# Reshaping a nanobody against a Clostridium MazG-like protein

The starting design is a nanobody (VHH) that rests all three of its binding loops, the CDRs, on an NTP pyrophosphohydrolase MazG-like domain-containing protein from Clostridium. Every structure and outcome here comes from computer modelling, not laboratory measurement.

Target sequence: MMIKFMQLGKNPVTGEDNEKDTWELINKDFKEESNEMLEAIQEGKLIHIAEETFDVIQVCIRSLVLLKKNGINLEVENKQHNKKLVKRRWNYLRFIRVFWDK

Starting nanobody: QVQLVETGGGLVQPGGSLRLSCTASGYAIDSHSNNWVRQAPGKGLEWLSGITGSRGSAYYVDSVKGRFTISRDNAKNTLYLQMNSLQPDDTAVYFCARSKGIYRPFEFDYWGQGTQVTVSS

In silico complex, binder last:
Amino acid sequence: MMIKFMQLGKNPVTGEDNEKDTWELINKDFKEESNEMLEAIQEGKLIHIAEETFDVIQVCIRSLVLLKKNGINLEVENKQHNKKLVKRRWNYLRFIRVFWDK
Amino acid sequence: QVQLVETGGGLVQPGGSLRLSCTASGYAIDSHSNNWVRQAPGKGLEWLSGITGSRGSAYYVDSVKGRFTISRDNAKNTLYLQMNSLQPDDTAVYFCARSKGIYRPFEFDYWGQGTQVTVSS
Repeated sequence: MMIKFMQLGKNPVTGEDNEKDTWELINKDFKEESNEMLEAIQEGKLIHIAEETFDVIQVCIRSLVLLKKNGINLEVENKQHNKKLVKRRWNYLRFIRVFWDK
Repeated sequence: QVQLVETGGGLVQPGGSLRLSCTASGYAIDSHSNNWVRQAPGKGLEWLSGITGSRGSAYYVDSVKGRFTISRDNAKNTLYLQMNSLQPDDTAVYFCARSKGIYRPFEFDYWGQGTQVTVSS
């Protein structure tokens, strides 16, 4: 199974431009989308949960992009995070691999 | 509970102006995109304008650009539509509507009751 996530740029209709993203905007948008996901879970409709899950993922992708722009090595930080999960005694079922296209 | 209430409709002569208000409760007006939508007699819904939640960017359908201005007052939790140069074909019920999320600006989850705008001599 393959899932592709887009790194969004400009929306020419709304004027929103993710190339000018900030931590303040990510904070506000994460609060909005996470609340929509919680409401969808409460409602219990799987299609709505899926839609809100992907919207939350989009905000998290913006966070990763902004971290990378600020000099964070995402591969290093991801490896460190996985090591911490194993140290905290999590077993893993598999890796889900994400490729960042150039 | 989320609620939207429109006010400011009425009868106006061609070329006149009106300002509509939409007071929100149950959420902060700047936490979501909010919109104006109208329904002319015997016609379907027509989206007119929106303002994005986090950035506050205003955008419009081409037919109202330059005549209509969307704005908001976060302290009053109120959305506005300033309508200038009104013509008889602007006669409609005007609704405010909240967008479902930042990636779905044209899908609406909450609507007001609507306010009537009538443009005639």

Numbering runs sequentially along each chain and follows no antibody scheme. In CDR1, H32 meets target E32 and E36. CDR2 spans a target loop around V13 to D17 and the neighbouring helix at L25 to D29. CDR3 lies against the helices: I102 and Y103 pack there, R98 forms a salt bridge with target E36, and R104 pairs with target E51, E52 and D55. This design is the first running best, and each mutant is built on and compared with the running best of the moment.

## 1. T52H+R104N

What happens when T52H in CDR2 joins R104N in CDR3?

Prediction: The pair is expected to reduce affinity. Binder T52 originally rests on target E16, and R104 bridges target E51, E52 and D55. The mutant cannot be placed reliably, so its contacts are unknown. Lost charge pairing is a plausible cause, though neither mutation is isolated.

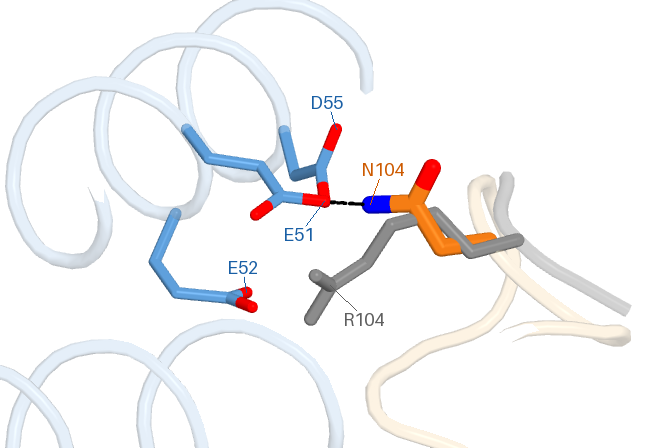
R104N beside target E51, E52 and D55, with the old side chain gray, the new one orange and target residues blue. Here and below, any dashes link polar atoms that lie close in one sampled model; only those that persist from model to model count as bonds in the text.

## 2. S54W+S57Y

How do two aromatic rings in CDR2, S54W+S57Y, fare?

Prediction: They are predicted to be harmless but bring no gain, and are not kept. Binder W54 stays against target K28, trading serine's hydrogen bond to target D29 for one to the K28 backbone. Y57 lies on target G15 and E16, where serine only grazed T14. Gains and losses may cancel.

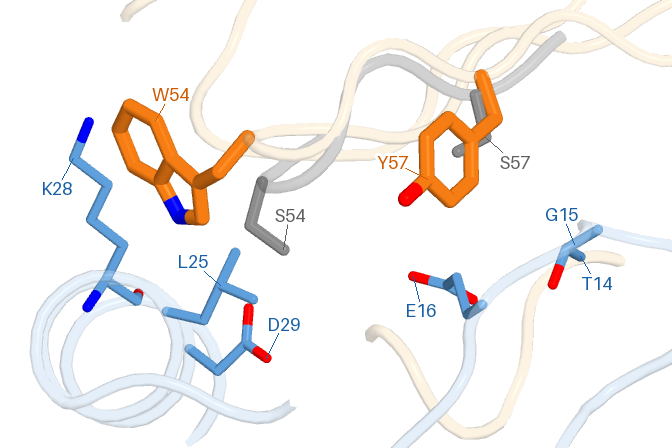
S54W+S57Y with target T14, G15, E16, L25, K28 and D29.

## 3. K100R+P105I

What does K100R+P105I do to CDR3?

Prediction: It is predicted to improve binding and becomes the running best. Binder K100 hardly reaches target E36, whereas R100 forms salt bridges with target E43 and E52 and a hydrogen bond with H48. I105 makes less contact with target T14 than proline did. Arginine's broad charged tip is the likelier contributor, although the mutations are only seen together.

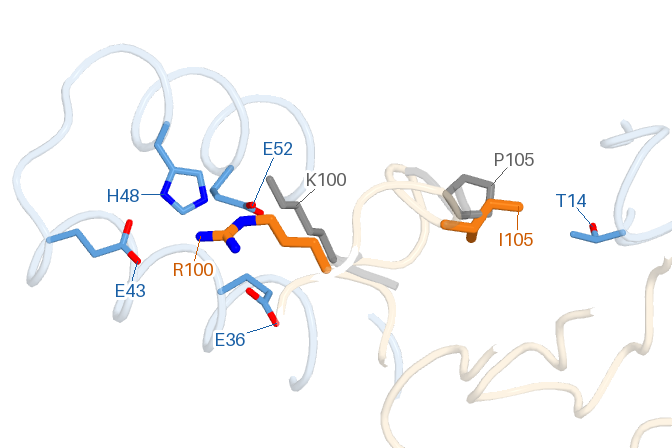
K100R+P105I with target T14, E36, E43, H48 and E52.

## 4. S54N+R100Y

What follows from S54N in CDR2 with R100Y in CDR3?

Prediction: This mutant is predicted to bind worse. Binder N54 preserves the hydrogen bond to target D29 and adds one to the L25 backbone. Y100 gives up arginine's links to target E43, H48 and E52 and merely brushes E36, suggesting that a neutral ring is a poor substitute among these acids.

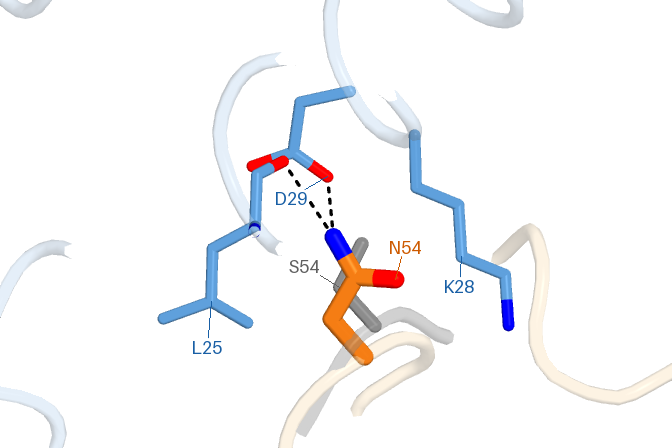
S54N with target L25, K28 and D29.

## 5. D30S+Y59D

What if D30S+Y59D moves an aspartate from CDR1 to CDR2?

Prediction: The mutant is far less likely to bind, by the model, and has no dependable placement. Binder D30 only skims target K28, but Y59 lies against target V13 and T14. Aspartate at 59 probably sacrifices that packing while bringing negative charge toward an acidic surface.

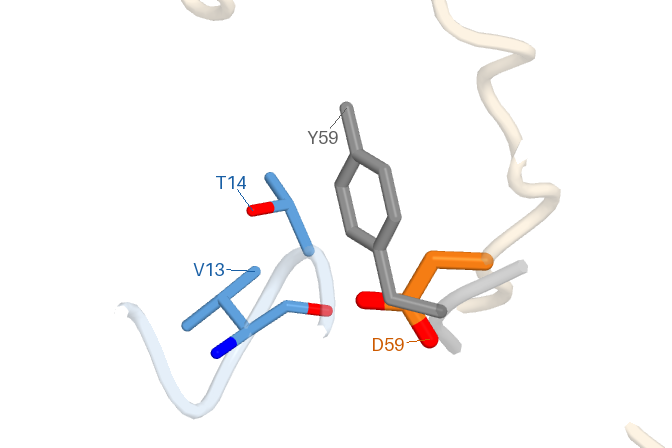
Y59D with target V13 and T14.

## 6. F106H

How does the ring swap F106H in CDR3 play out?

Prediction: F106H is predicted to impair binding. Phenylalanine leans on target V13, while histidine finds no lasting partner. Binder R55 picks up a salt bridge to target E16, but the smaller, more polar ring seems to cost useful hydrophobic contact.

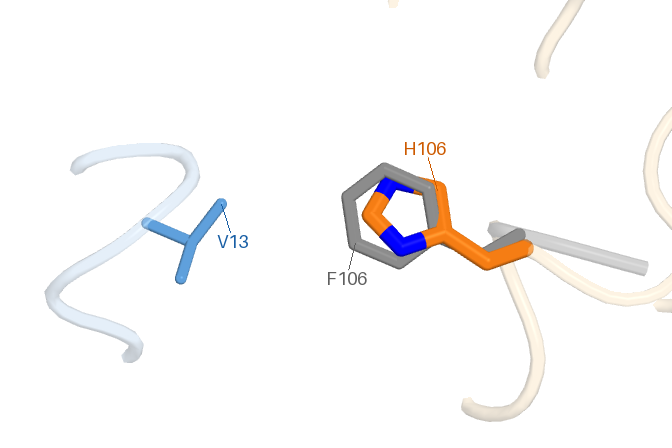
F106H beside target V13.

## 7. S31Y

Does a larger side chain in CDR1, S31Y, matter?

Prediction: Affinity is expected to stay about the same, so serine remains. Binder S31 scarcely meets target E32, and tyrosine reaches over to target K28 and K31. Added packing here apparently contributes little.

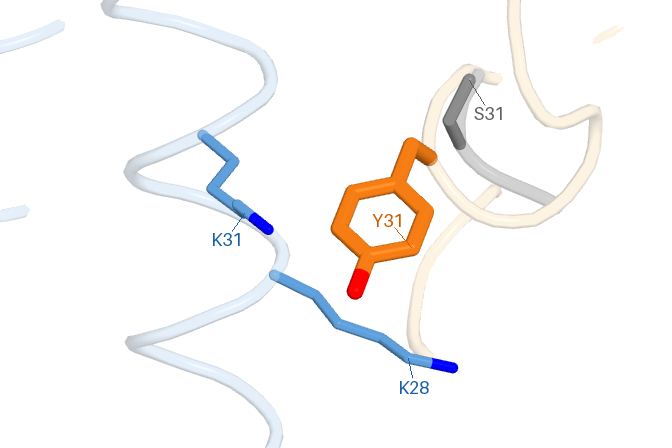
S31Y with target K28 and K31.

## 8. G101R

What does another CDR3 arginine, G101R, bring?

Prediction: It is expected to reduce affinity sharply. Binder G101 lightly touches target E32 and E33, and no trustworthy arrangement emerges for the mutant. The charge suits those neighbours, so the problem may be a lack of room or the loss of a loop shape that glycine permits.

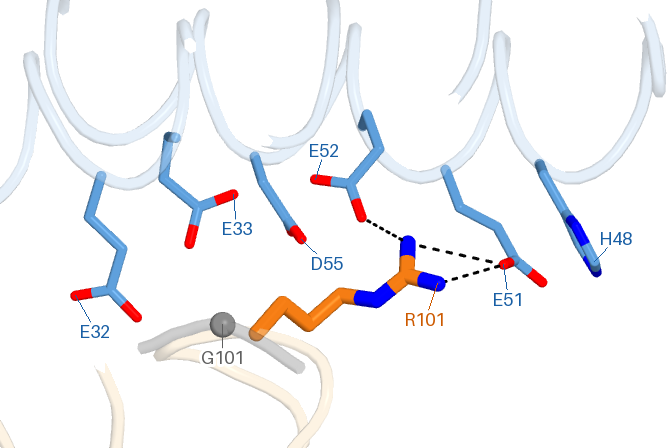
G101R with target E32, E33, H48, E51, E52 and D55.

## 9. T52N

What is the effect of T52N in CDR2?

Prediction: The mutation is predicted to be harmless, with no advantage to carry forward. Asparagine retains threonine's hydrogen bond to target E16 but loses its packing on T14 and E16. Binder S57 also lets go of E16, so these surrounding contacts appear to have some slack.

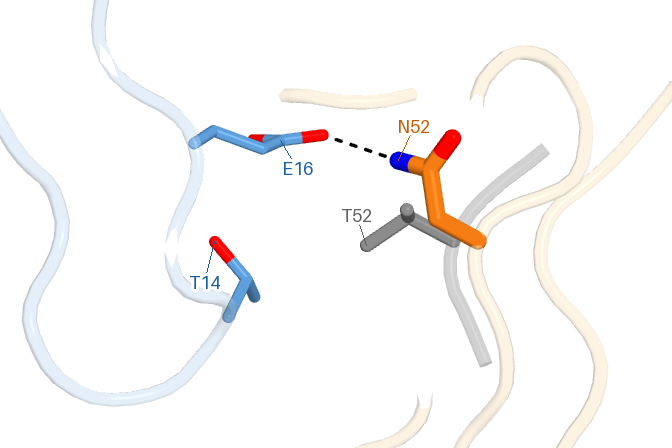
T52N with target T14 and E16.

## 10. R98N

How does R98N, at the base of CDR3, affect the design?

Prediction: Binding is predicted to be worse. The salt bridge to target E36 disappears, and the short, neutral asparagine holds no steady contact. Binder R100 gains contacts with target E36 and E39, which apparently do not make up for the missing charge.

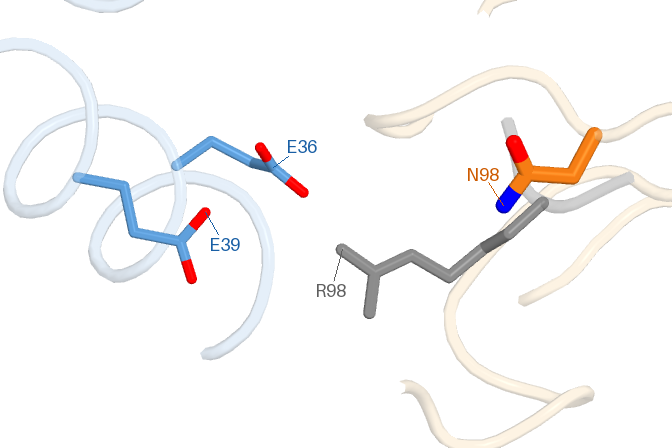
R98N with target E36 and E39.

## 11. S54R+I102L

What comes of S54R in CDR2 together with I102L in CDR3?

Prediction: The combination is predicted to be harmful. Binder R54 replaces serine's hydrogen bond with salt bridges to target E16 and D29, but also approaches the positive target R62. L102 keeps the backbone hydrogen bond to target E33 while losing isoleucine's packing on E32 and E33. Either repulsion or the looser fit could outweigh the new bridges.

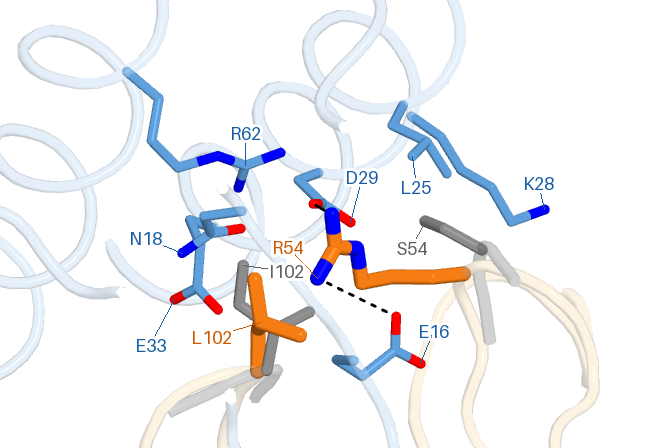
S54R+I102L with target E16, K28, D29, E33 and R62 among the residues drawn.

## 12. H32K+Y59D

How does H32K in CDR1 combine with Y59D in CDR2?

Prediction: The pair is predicted to impair binding severely, leaving the new contacts uncertain. Binder H32 had packed against target E32 and hydrogen-bonded to E36, and Y59 had covered target V13 and T14. Both mutants carrying Y59D fall steeply, which casts suspicion on the aspartate without clearing H32K.

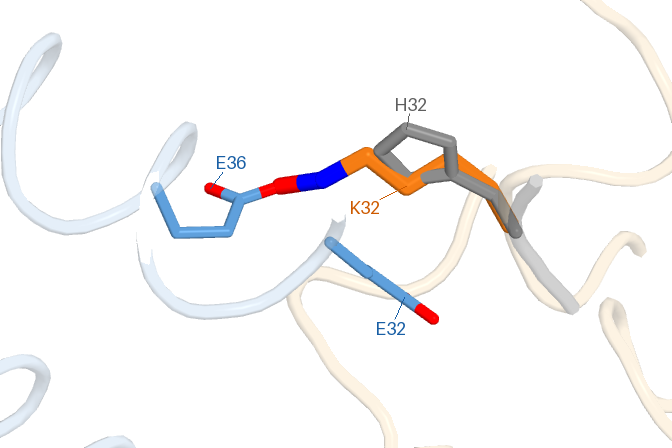
H32K with target E32 and E36.

## 13. S54M+Y59L

What do the nonpolar side chains of S54M+Y59L do in CDR2?

Prediction: They make the nanobody less likely to bind, by the model. Binder M54 lies along target K28 and K31 but lacks serine's hydrogen bond to D29. L59 reaches target T14 alone, where tyrosine also covered V13. Binder T52 loses its hydrogen bond to target E16 too, so the cost may be spread across the loop.

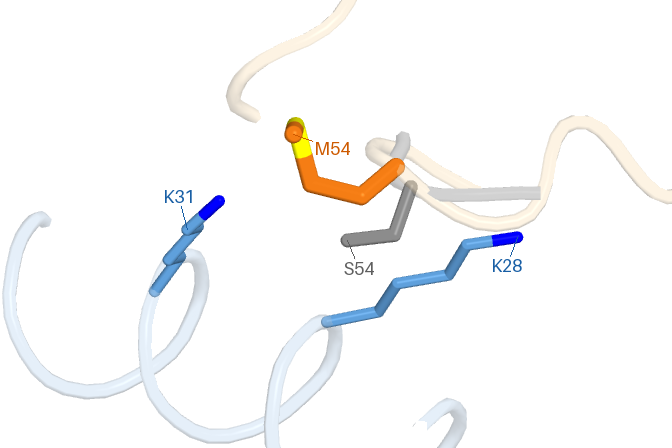
S54M with target K28 and K31, the old binder superimposed on the new pose.

## 14. S33T+A58T

What changes with threonines in CDR1 and CDR2, S33T+A58T?

Prediction: The mutant is predicted to bind about as well as the running best and is set aside. Binder T33, like serine, only grazes target E32, and position 58 has no stable target contact before or after. Elsewhere, binder R100 gains a salt bridge to target E51 while S57 releases target E16.

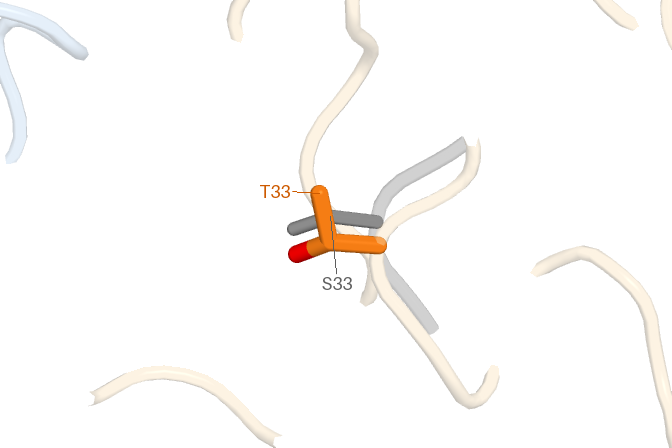
S33T, with no target residue near enough to be drawn.

## 15. S33V+A58T

And what about valine at 33, in S33V+A58T?

Prediction: This pair is expected to enhance affinity and becomes the running best. The backbone of binder V33 now hydrogen-bonds to target E32, while T58 still has no steady partner. Binder H32 gains a hydrogen bond to target N35, and R55 and R100 gain salt bridges to target E16 and E51 respectively, though R104 loses its bridges to target E51 and E52.

Only valine distinguishes this mutant from the previous one. Since its new bond uses the backbone, the nonpolar side chain probably acts indirectly, by repositioning CDR1.

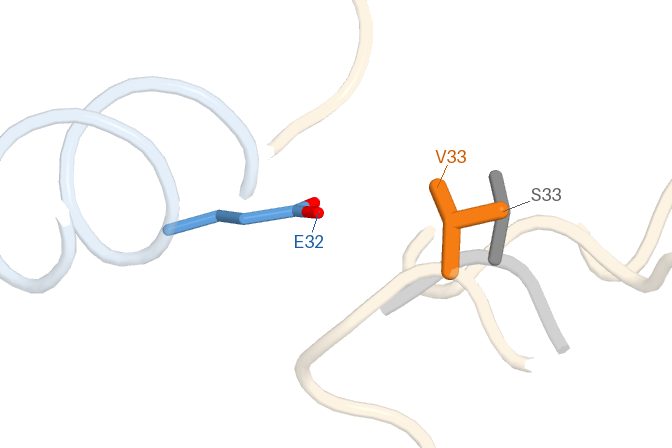
S33V beside target E32.

## 16. R55K+R104N

What if R55K+R104N replaces an arginine in both CDR2 and CDR3?

Prediction: The mutant is predicted to bind far worse, and its position on the target is unresolved. Binder R55 had paired with target E16 and rested on L25, and R104 had held target D55 and the E51 backbone. Lysine preserves the charge and asparagine removes it, so R104N, also present in mutant 1, is the stronger suspect, although it is not tested alone.

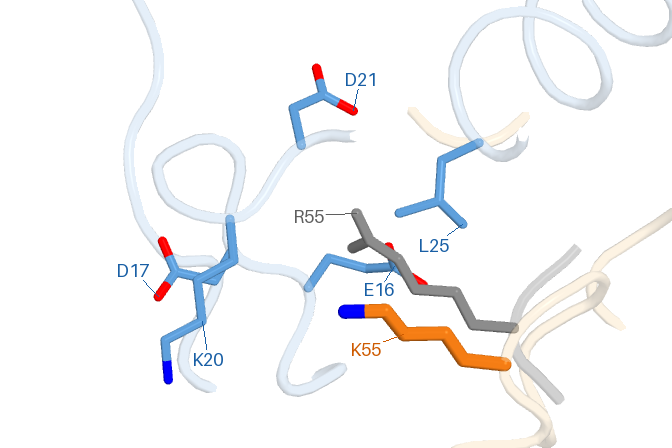
R55K with target E16, D17, K20, D21 and L25.

## 17. D109R

What does the charge reversal D109R do in CDR3?

Prediction: D109R is predicted to be helpful and joins the running best. Aspartate sat near the like charges of target E36 and E39. Arginine forms salt bridges with both, and with target E43 and E52. Binder Y110 also engages target E39, while H32 loses its hydrogen bond to target E36. Turning repulsion into attraction is the likely explanation.

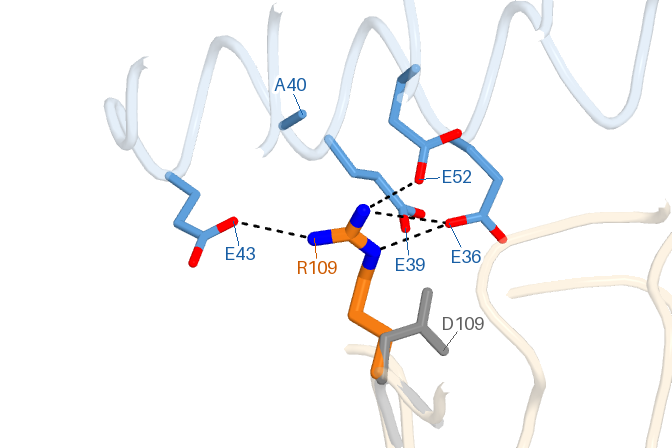
D109R with target E36, E39, A40, E43 and E52.

## 18. R98K+R100N

How does CDR3 respond to R98K+R100N?

Prediction: Together they are expected to reduce affinity greatly. Binder K98 keeps the salt bridge to target E36 but drops E39. N100 loses arginine's packing on target H48 and its bridges to E51 and E52, making only faint contact with E52 and D55. Both charge and reach seem to matter, but their shares cannot be separated.

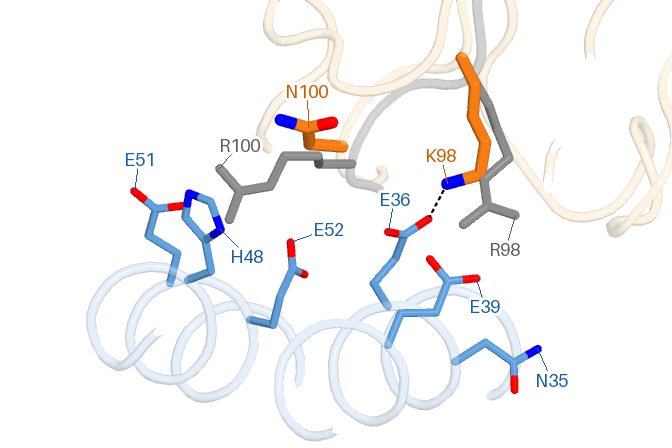
R98K+R100N with target N35, E36, E39, H48, E51 and E52.

## 19. Y110I

What results from Y110I at the end of CDR3?

Prediction: Little change in affinity is expected, and tyrosine stays. Isoleucine gives up both the hydrogen bond and the packing with target E39. The contacts do not explain why this costs so little.

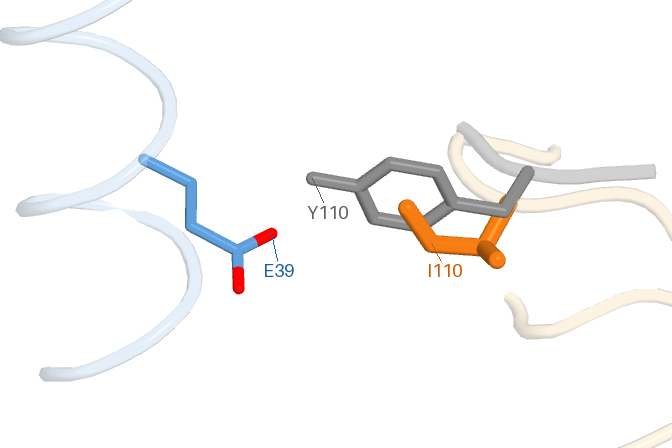
Y110I beside target E39.

## The final design and what the target favors

The overall best is mutant 17, carrying S33V+A58T+K100R+P105I+D109R. It is predicted to bind far better than the start, with moderate confidence in the modelled interface.

Final nanobody: QVQLVETGGGLVQPGGSLRLSCTASGYAIDSHVNNWVRQAPGKGLEWLSGITGSRGSTYYVDSVKGRFTISRDNAKNTLYLQMNSLQPDDTAVYFCARSRGIYRIFEFRYWGQGTQVTVSS

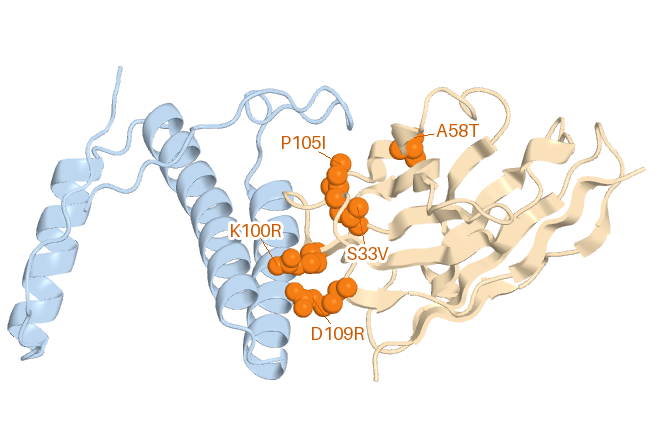
The whole final complex, with the target pale blue, the binder pale orange and side chains that differ from the start as orange spheres.

The predictions chiefly favor arginines at binder positions 98, 100 and 109, and probably 104, facing the target's acids from E36 to D55. Placement matters: arginine at 101 is strongly disfavored, so glycine is best retained there. Binder I102 and Y103 supply packing beside these charges. Phenylalanine is preferred to histidine at 106, although it is not a main contact in the final model.

In CDR2, the predictions favor an aromatic Y59 over target V13 and T14 and a small, polar S54 beside target D29, though both preferences rest on paired mutations. Threonine or asparagine at 52 can supply the hydrogen bond to target E16. In CDR1, they favor valine at 33, seen alongside T58, with H32 lying against the target helix. Binder positions 31 and 110 tolerate the replacements tried. The changes to avoid are neutralizing the CDR3 arginines and placing aspartate at 109 or, probably, at 59.